# Fitting a nanobody to the helical face of an SLT domain

How does a protein hold on to a surface that is both oily and polar? This site, on a transglycosylase SLT domain-containing protein from Gammaproteobacteria, posed that problem. Its helices offered tyrosines, leucines and methionine, interspersed with charged side chains and an exposed loop. Burying nonpolar atoms generally pays, but burying polar ones has a cost unless they find new partners. Every effect on binding described here, like every structure, was a computational prediction rather than a measurement.

The target sequence was: MKGVAFGISLSLIPLSSMAADCFDMAGRDYKIDPDLLRAISWQESRFKIDAIGRNPVTGYGSGLMQIDSQHFNELSRYGIKPDHLLSDACLNIYTGAYYLAQA

The starting binder, a nanobody of 124 residues, was: QVQLVESGGGLVQAGDSLRLACAASGITDSILGMGWFRQAPGKEREYIARIFVPFGSTYYADSVKGRYTISRDNAKNTAYLQMNSLKPEDTANYYCAAKDRENTKGLFGAFDYWGQGTQVTVSS

Predicted complex (target, then binder):
Amino acid sequence: MKGVAFGISLSLIPLSSMAADCFDMAGRDYKIDPDLLRAISWQESRFKIDAIGRNPVTGYGSGLMQIDSQHFNELSRYGIKPDHLLSDACLNIYTGAYYLAQA
Amino acid sequence: QVQLVESGGGLVQAGDSLRLACAASGITDSILGMGWFRQAPGKEREYIARIFVPFGSTYYADSVKGRYTISRDNAKNTAYLQMNSLKPEDTANYYCAAKDRENTKGLFGAFDYWGQGTQVTVSS
């Protein structure tokens, strides 16, 4: 019914432009290769900021890095609310980098 | 390596507003986050607000949500806590805190540096 006009100009959705900066910043701060963080986010969410994935053992994953719901009590103690993990790409990426660094 | 100095506390009436400031000095480019806590006499310290420095992401405790606003002036390395519609139960010693980005063993809201506190008293 509705078509997207495909002309000479390519409409770029800047879905991940702020997220791209956050991978680099989080990688620097947590000493993790930013391309590893990008690969995880692609694998976990296909770069979808509001992704929710089922985890039959622990509940569900939230956002770009699929932050597991089992961590929500700890995160809330540090002022990181579950609903912000779905709307704040950079908070999500930093949270994922933190848990990866703990391994 | 970072020192925090709070200011702006005082005695106000219920319904008034007050703005606290937390000036950071030292190696301030290492600051990843800044937050505010409060402690009333005989009570546990309460985590009330935080700002994540790279992106300005904020958190507020339910007890202050809608009434308090945290902000930061990056040029001055200063965090502010705007407190509106103050109630007597907001009476407390207010502490500023900061997270060092080099300490990766704690979550970015687990603060490393603390100020001395500034007293806020709200009378009826």
């Amino acid at each position: 019914m509705k078509g997207v006009a495909f002309g000479i100009s390519l409409s770029l959705i800047p879905l991940s432009s702020m997220a791209a900066d956050c991978f680099d910043m989080a990688g620097r701060d947590y000493k993790i290769d930013p391309d590893l963080l990008r690969a995880i986010s692609w694998q976990e969410s296909r770069f979808k900021i509001d992704a929710i994935g089922r985890n039959p053992v622990t509940g569900y994953g939230s956002g770009l890095m699929q932050i597991d719901s089992q961590h929500f009590n700890e995160l809330s103690r540090y002022g990181i609310k579950p609903d912000h993990l779905l709307s704040d790409a950079c908070l999500n990426i930093y949270t994922g980098a933190y848990y990866l660094a703990q391994a | 390596q970072v020192q925090l100095v709070e200011s702006g506390g005082g005695l106000v009436q219920a319904g008034d507003s007050l703005r606290l400031a937390c000036a950071a000095s030292g190696i301030t480019d290492s600051i990843l986050g800044m937050g505010w806590f409060r402690q009333a006499p005989g009570k546990e310290r309460e985590y009330i607000a935080r700002i994540f420095v790279p992106f300005g992401s904020t958190y507020y405790a339910d007890s202050v949500k809608g009434r308090y606003t945290i902000s930061r002036d990056n040029a001055k390395n200063t965090a502010y806590l705007q407190m509106n519609s103050l109630k007597p139960e907001d009476t407390a010693n207010y502490y500023c805190a900061a997270k060092d980005r080099e300490n990766t063993k704690g979550l970015f809201g687990a603060f490393d540096y603390w100020g001395q506190g500034t007293q806020v008293t709200v009378s009826s």

Numbering runs sequentially along each chain and follows no antibody scheme. Each step made one substitution in the template, meaning the best design up to that point.

## The CDR2 edge and the CDR3 loop

In the first step, the binder carrying Ser57Asn was predicted to underperform the template by a wide margin. Ser57, in CDR2, had made a hydrogen bond to the target's Asp88, and with asparagine the complex could not be modelled reliably. Asparagine can also donate hydrogen bonds, but it is longer, so the site may have depended on the short reach of a hydroxyl. Serine stayed.

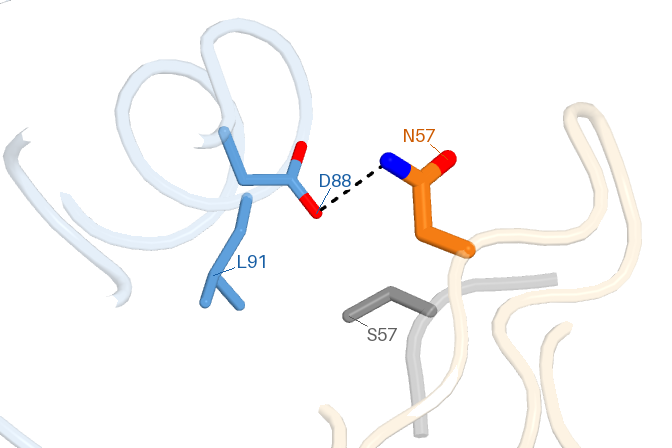
Ser57Asn beside target Asp88 and Leu91, with the old side chain in gray, the new one in orange and target residues in blue. Only one of the repeated predictions is pictured each time, with dashes for its possible hydrogen bonds; the description keeps to bonds found in a majority of the models.

With Glu102Trp, in CDR3, predicted affinity declined from that of the template. The glutamate had only grazed the target's Lys31, and the variant had no dependable placement. So faint a contact explained little, though trading a well-solvated charge for a large ring may have been costly at this polar margin.

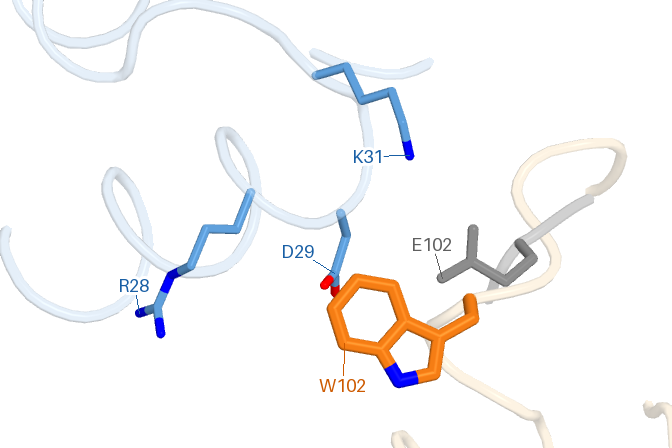
Glu102Trp near target Arg28, Asp29 and Lys31.

Relative to the template, Phe108Tyr made a poorer predicted binder. Phe108, in CDR3, had nestled against the target's Ile80, Leu91 and Tyr94. Tyrosine added just one hydroxyl, yet the binding geometry became uncertain. Plausibly, that group had to shed water without finding a partner in these largely nonpolar surroundings.

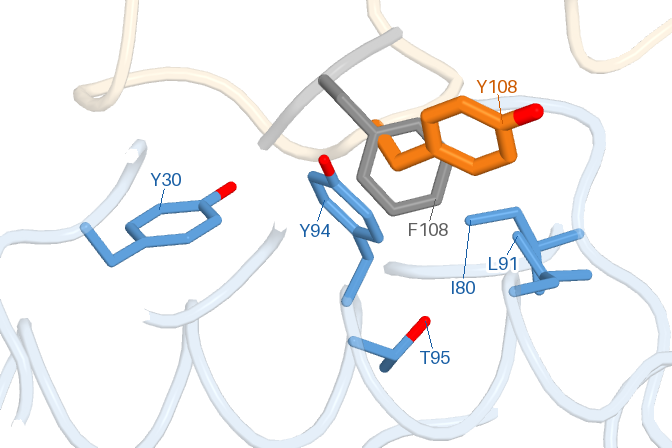
Phe108Tyr among target Tyr30, Ile80, Leu91, Tyr94 and Thr95.

The binder carrying Gly109Tyr, one position along, fell short of the template in computed binding. Glycine had scarcely reached the target's Tyr78, whereas the new ring lay against target Ile80 and Leu91. The binder's Tyr59 gained contact with target His84, but its Phe108 lost Ile80. The tyrosine seemed to compete with its neighbour for a surface that was already occupied.

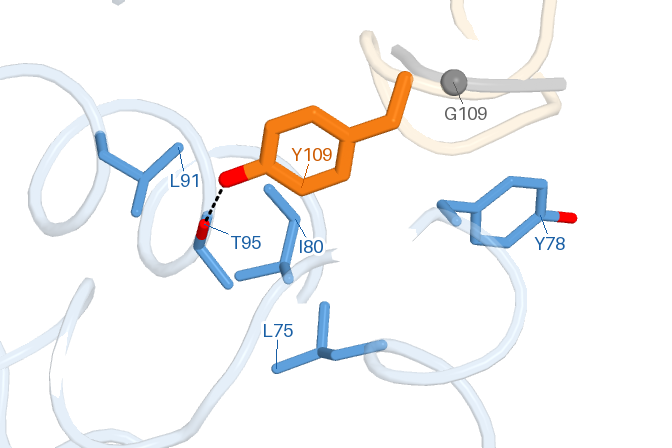
Gly109Tyr with target Leu75, Tyr78, Ile80, Leu91 and Thr95.

For Ala110Val, the affinity prediction was a steep decline from the template. The methyl group of this CDR3 alanine had rested on the target's Tyr78, and valine left no trustworthy model of the complex. A branched side chain may have been too bulky so close to the ring. The starting design remained the template.

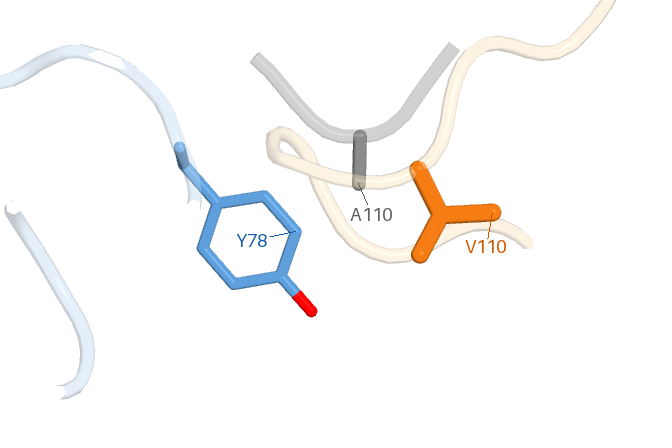
Ala110Val beside target Tyr78, with the variant laid onto the earlier design's pose.

## Around the target's Met25 and Tyr78

Compared with the template, Pro54Ala made a better predicted binder. Proline, in CDR2, had pressed against the target's Met25, which alanine only brushed. Elsewhere, the binder's Phe108 gained target Thr95, while its Phe52 lost target Tyr94. A lighter local contact did not explain the gain. Proline restricts the backbone, however, and releasing that restriction may have let the binder settle more comfortably. Ala54 was carried forward.

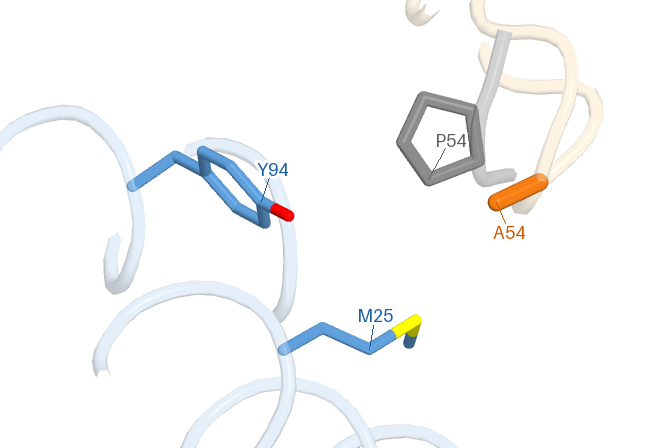
Pro54Ala near target Met25 and Tyr94.

The design carrying Leu107Pro was expected to bind far less well than this new template. Leu107, in CDR3, had spanned the target's Glu74, Leu75, Tyr78 and Tyr98. Proline exchanged Glu74 for Ile80, and the whole binder shifted. Its Arg50 left the backbone of target Gly79 for a salt bridge with Asp88, and its framework Tyr47 moved from target Tyr78 to His84. The binder's Phe52 gained target Cys90, while its Phe55 lost Tyr94. Proline's short, constrained ring probably reshaped the loop at a cost the new contacts could not repay.

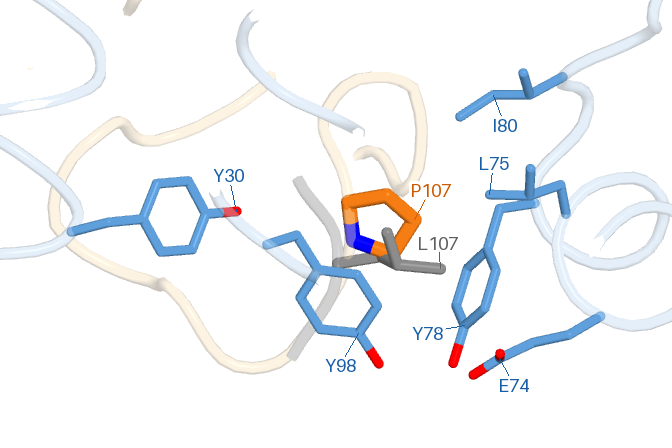
Leu107Pro among target Glu74, Leu75, Tyr78, Ile80 and Tyr98.

With Ala110Ser, computed affinity improved over the template. Serine lay against the target's Tyr78 just as alanine had, and across the interface, contact with target Met25 passed from the binder's Phe55 to its Ala54. No new hydrogen bond appeared, so the contacts left the cause unclear. Taken with the valine result, this suggested a position that accepted polarity but had little room for branching. Ser110 joined Ala54 in the template.

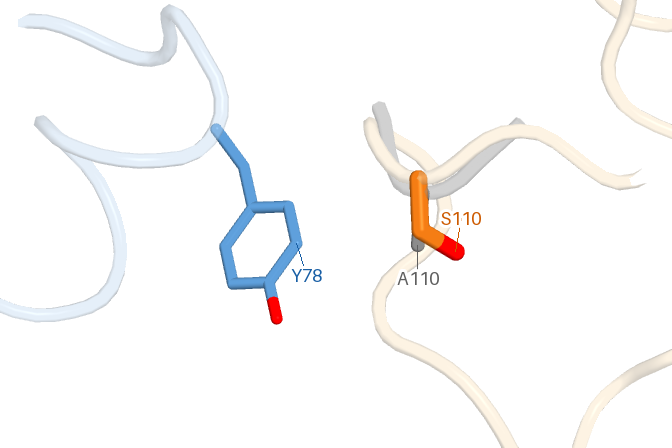
Ala110Ser beside target Tyr78.

## The target's Gly79 loop and Tyr94 helix

Relative to that template, Arg50Tyr made a much poorer predicted binder. This CDR2 arginine had hydrogen-bonded to the backbone of target Gly79, whereas tyrosine found no lasting contact. The binder's Tyr59 left target Lys81 for Ile80, His84 and a hydrogen bond to Asp88. Meanwhile, binder Ala54 lost target Met25, and binder Leu107 lost target Leu75. Arginine's long, flexible reach to the backbone apparently helped keep the wider interface aligned.

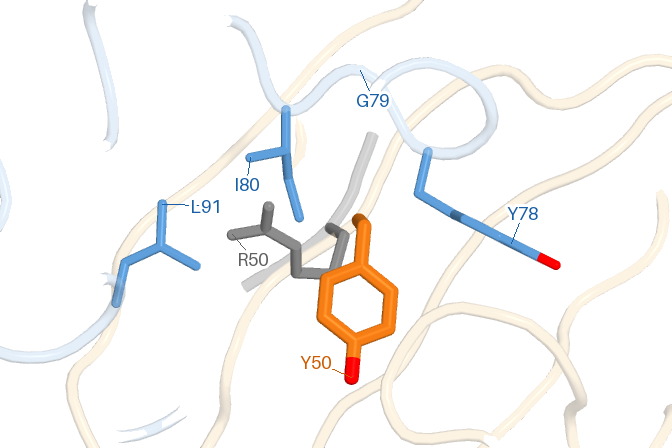
Arg50Tyr with target Tyr78, Gly79, Ile80 and Leu91.

The binder carrying Leu32Phe trailed far behind the template in modelled binding. Leu32 had supplied CDR1's contact, leaning on the target's Tyr94, and with phenylalanine the binder could not be placed with confidence. Both side chains are hydrophobic, so the likelier difficulty was fitting a larger, flat ring into the leucine's space.

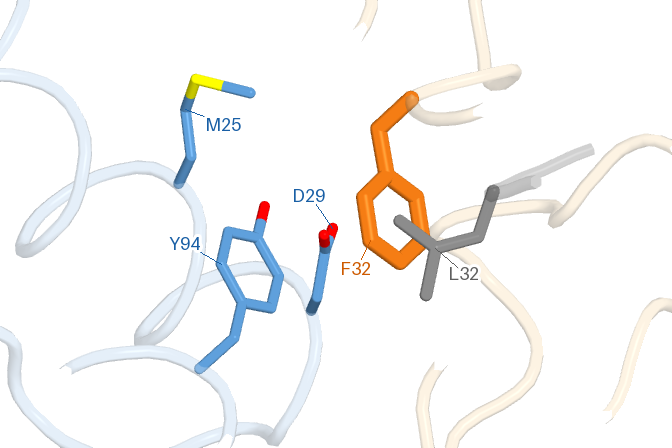
Leu32Phe near target Met25, Asp29 and Tyr94.

For Gly109Ile, predicted affinity dropped sharply from the template's. Isoleucine turned glycine's glancing approach to target Tyr78 and Ile80 into full contact. However, the binder's Tyr59 lost target Lys81, and the separation of that lysine from the like-charged binder Lys65 was evidently not enough to compensate. Both bulky replacements at position 109 had added local packing and fared worse, suggesting that the loop needed glycine's small size or backbone freedom.

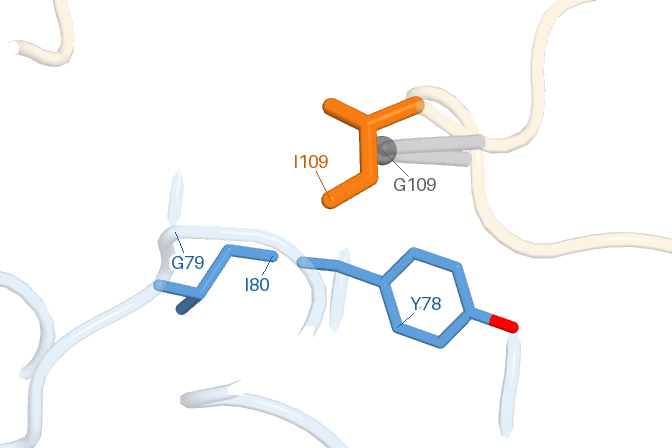
Gly109Ile beside target Tyr78, Gly79 and Ile80.

Against the template, Phe52Leu gave a far weaker binder in the prediction. This CDR2 ring had sat against the target's Leu91, and the leucine variant yielded no credible arrangement. Leucine preserved the oily character, but perhaps lacked the reach and broad face needed to cover that spot.

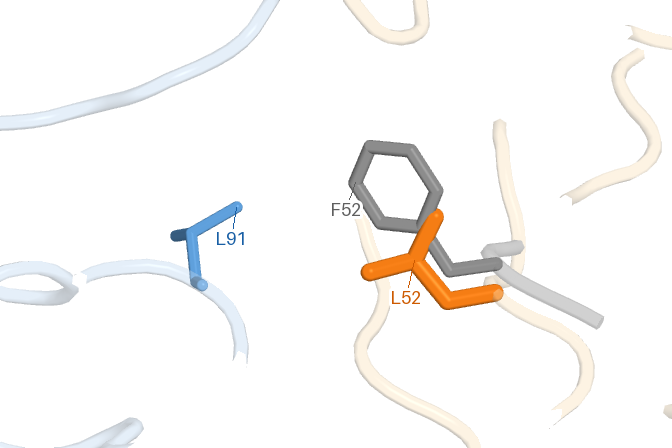
Phe52Leu next to target Leu91.

The design carrying Tyr59Gln was predicted to underperform the template badly. Tyr59, in CDR2, had lain across the target's loop at Gly79 and Lys81, while the variant's binding mode was unresolved. An aromatic ring can cover exposed backbone and the hydrocarbon stem of a lysine, and a flexible amide was probably a poor substitute.

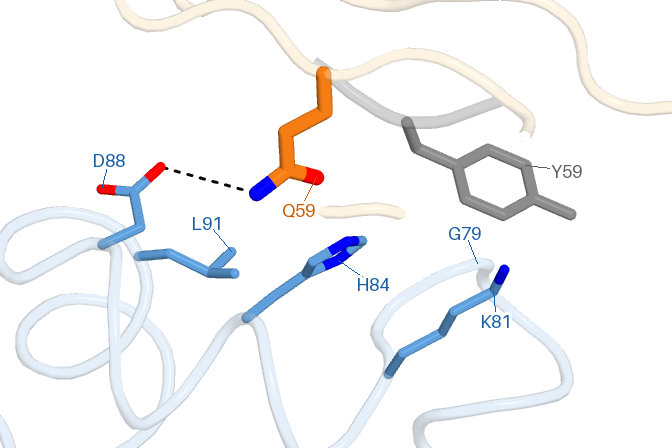
Tyr59Gln with target Gly79, Lys81, His84, Asp88 and Leu91.

## CDR3 and the flanks of the site

With Gly106Val, in CDR3, expected affinity rose above the template's. Glycine had skimmed the target's Tyr98, and valine lightly touched both Tyr98 and Tyr78. Next door, the binder's Leu107 gained target Glu74 and lost Ile80. Valine may have covered a little more aromatic surface or steadied the loop, although such light contacts could not settle the matter. Val106 was carried forward with Ala54 and Ser110.

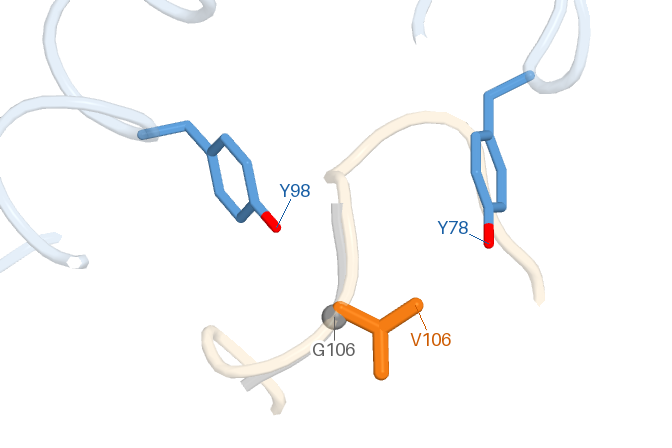
Gly106Val near target Tyr78 and Tyr98.

Relative to the updated template, Arg101Ser made a much poorer predicted binder. This CDR3 arginine had rested against the target's Asp29 and formed a salt bridge with it. Serine offered neither the length nor the positive charge, and no reliable complex emerged. The pairing probably anchored this flank of the interface.

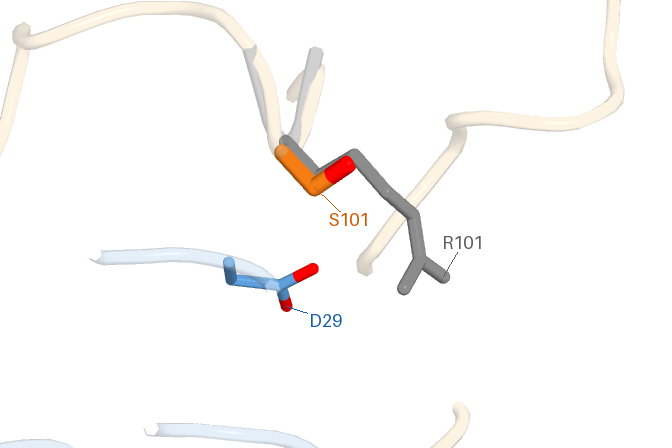
Arg101Ser near target Asp29, with the variant superimposed on the earlier design's pose.

The binder carrying Tyr59Leu fell far below the template in computed binding. Leucine met the target's Ile80 and His84 in place of Gly79 and Lys81, and the binder moved. Its Arg50 switched backbone partners from target Gly79 to Tyr78, and its Phe55 gained target Leu91. Binder Leu32 and Tyr47 lost their packing against target Tyr94 and Tyr78, respectively. Since neither glutamine nor leucine could stand in at position 59, tyrosine's ring, perhaps with its hydroxyl, seemed to matter.

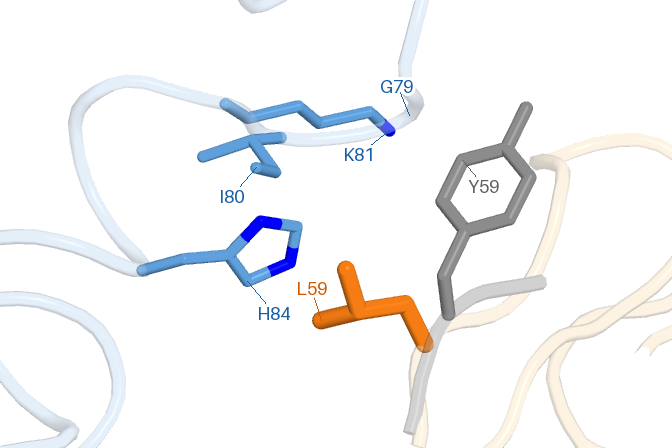
Tyr59Leu with target Gly79, Ile80, Lys81 and His84.

For Leu107Asn, modelled affinity showed a large decline from the template. Leucine had fitted among the target's Glu74, Leu75, Tyr78 and Tyr98, but asparagine left the binder's position in doubt. The two are broadly similar in shape, which pointed to the cost of burying a polar amide. Together with the proline result, this suggested a need for both hydrophobicity and leucine's geometry.

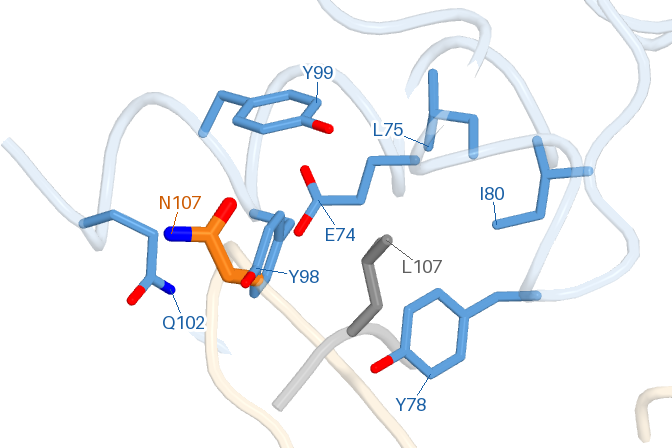
Leu107Asn among target Glu74, Leu75, Tyr78 and Tyr98, with the variant laid onto the earlier design's pose.

Compared with the template, Phe108Asn made a far poorer predicted binder. By then the ring touched the target's Ile80, Leu91, Tyr94, Thr95 and Tyr98, and without it no convincing complex was found. Tyrosine had kept the ring and added polarity, whereas asparagine added polarity and removed the ring, probably leaving this nonpolar patch poorly covered. Phenylalanine stayed.

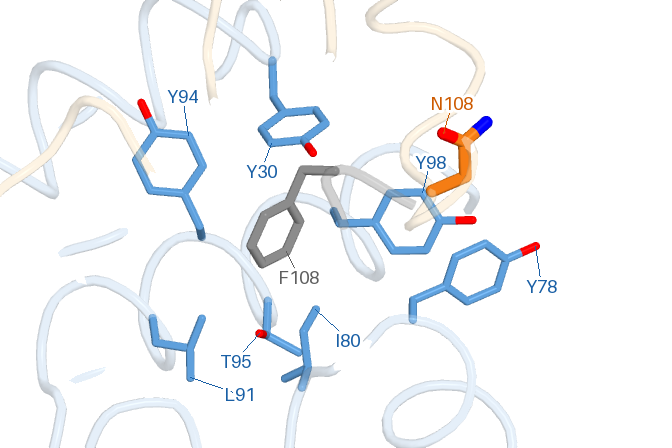
Phe108Asn among target Ile80, Leu91, Tyr94, Thr95 and Tyr98, with the variant overlaid on the earlier design's pose.

## The interface as a whole

The best design carried Pro54Ala + Gly106Val + Ala110Ser and was predicted to bind far better than the starting nanobody, with a confidently modelled interface.

Its sequence was: QVQLVESGGGLVQAGDSLRLACAASGITDSILGMGWFRQAPGKEREYIARIFVAFGSTYYADSVKGRYTISRDNAKNTAYLQMNSLKPEDTANYYCAAKDRENTKVLFGSFDYWGQGTQVTVSS

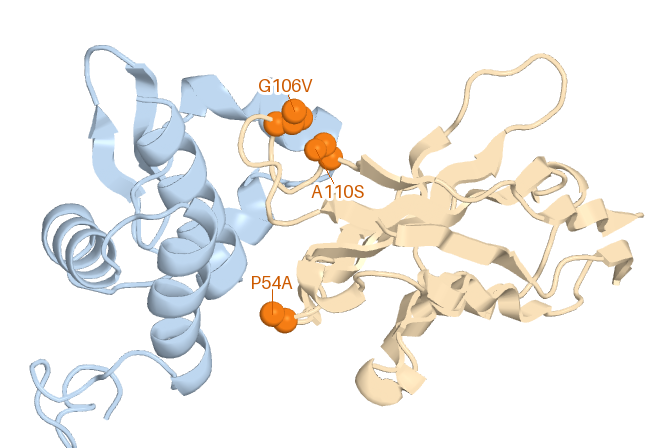
The final complex, with the target in pale blue, the binder in pale orange and the side chains from Pro54Ala + Gly106Val + Ala110Ser as orange spheres.

So what did this target want? The predictions favored a closely fitted hydrophobic centre. On the binder, that meant phenylalanine at 108 against target Ile80, Leu91 and Tyr94, and leucine at 107 among target Leu75, Tyr78 and Tyr98. Leucine at 32 and phenylalanine at 52 supported them, while tyrosine at 59 covered the target's loop.

Around that centre, they favored polar partners of suitable length: binder Arg50 for the backbone of target Gly79, binder Ser57 for target Asp88, and binder Arg101 for target Asp29. In the final model, the binder's framework Asp62 also formed a salt bridge with target Lys81, though no step tested its value.

The predicted gains came from modest changes beside these anchors: alanine at 54, valine at 106 and a small, unbranched serine at 110. The changes to avoid were polarity at 107 or 108, proline at 107, tryptophan at 102, branching at 110 and bulk in place of glycine at 109. On this surface, the predictions favored keeping the established anchors in place over adding contacts at their expense.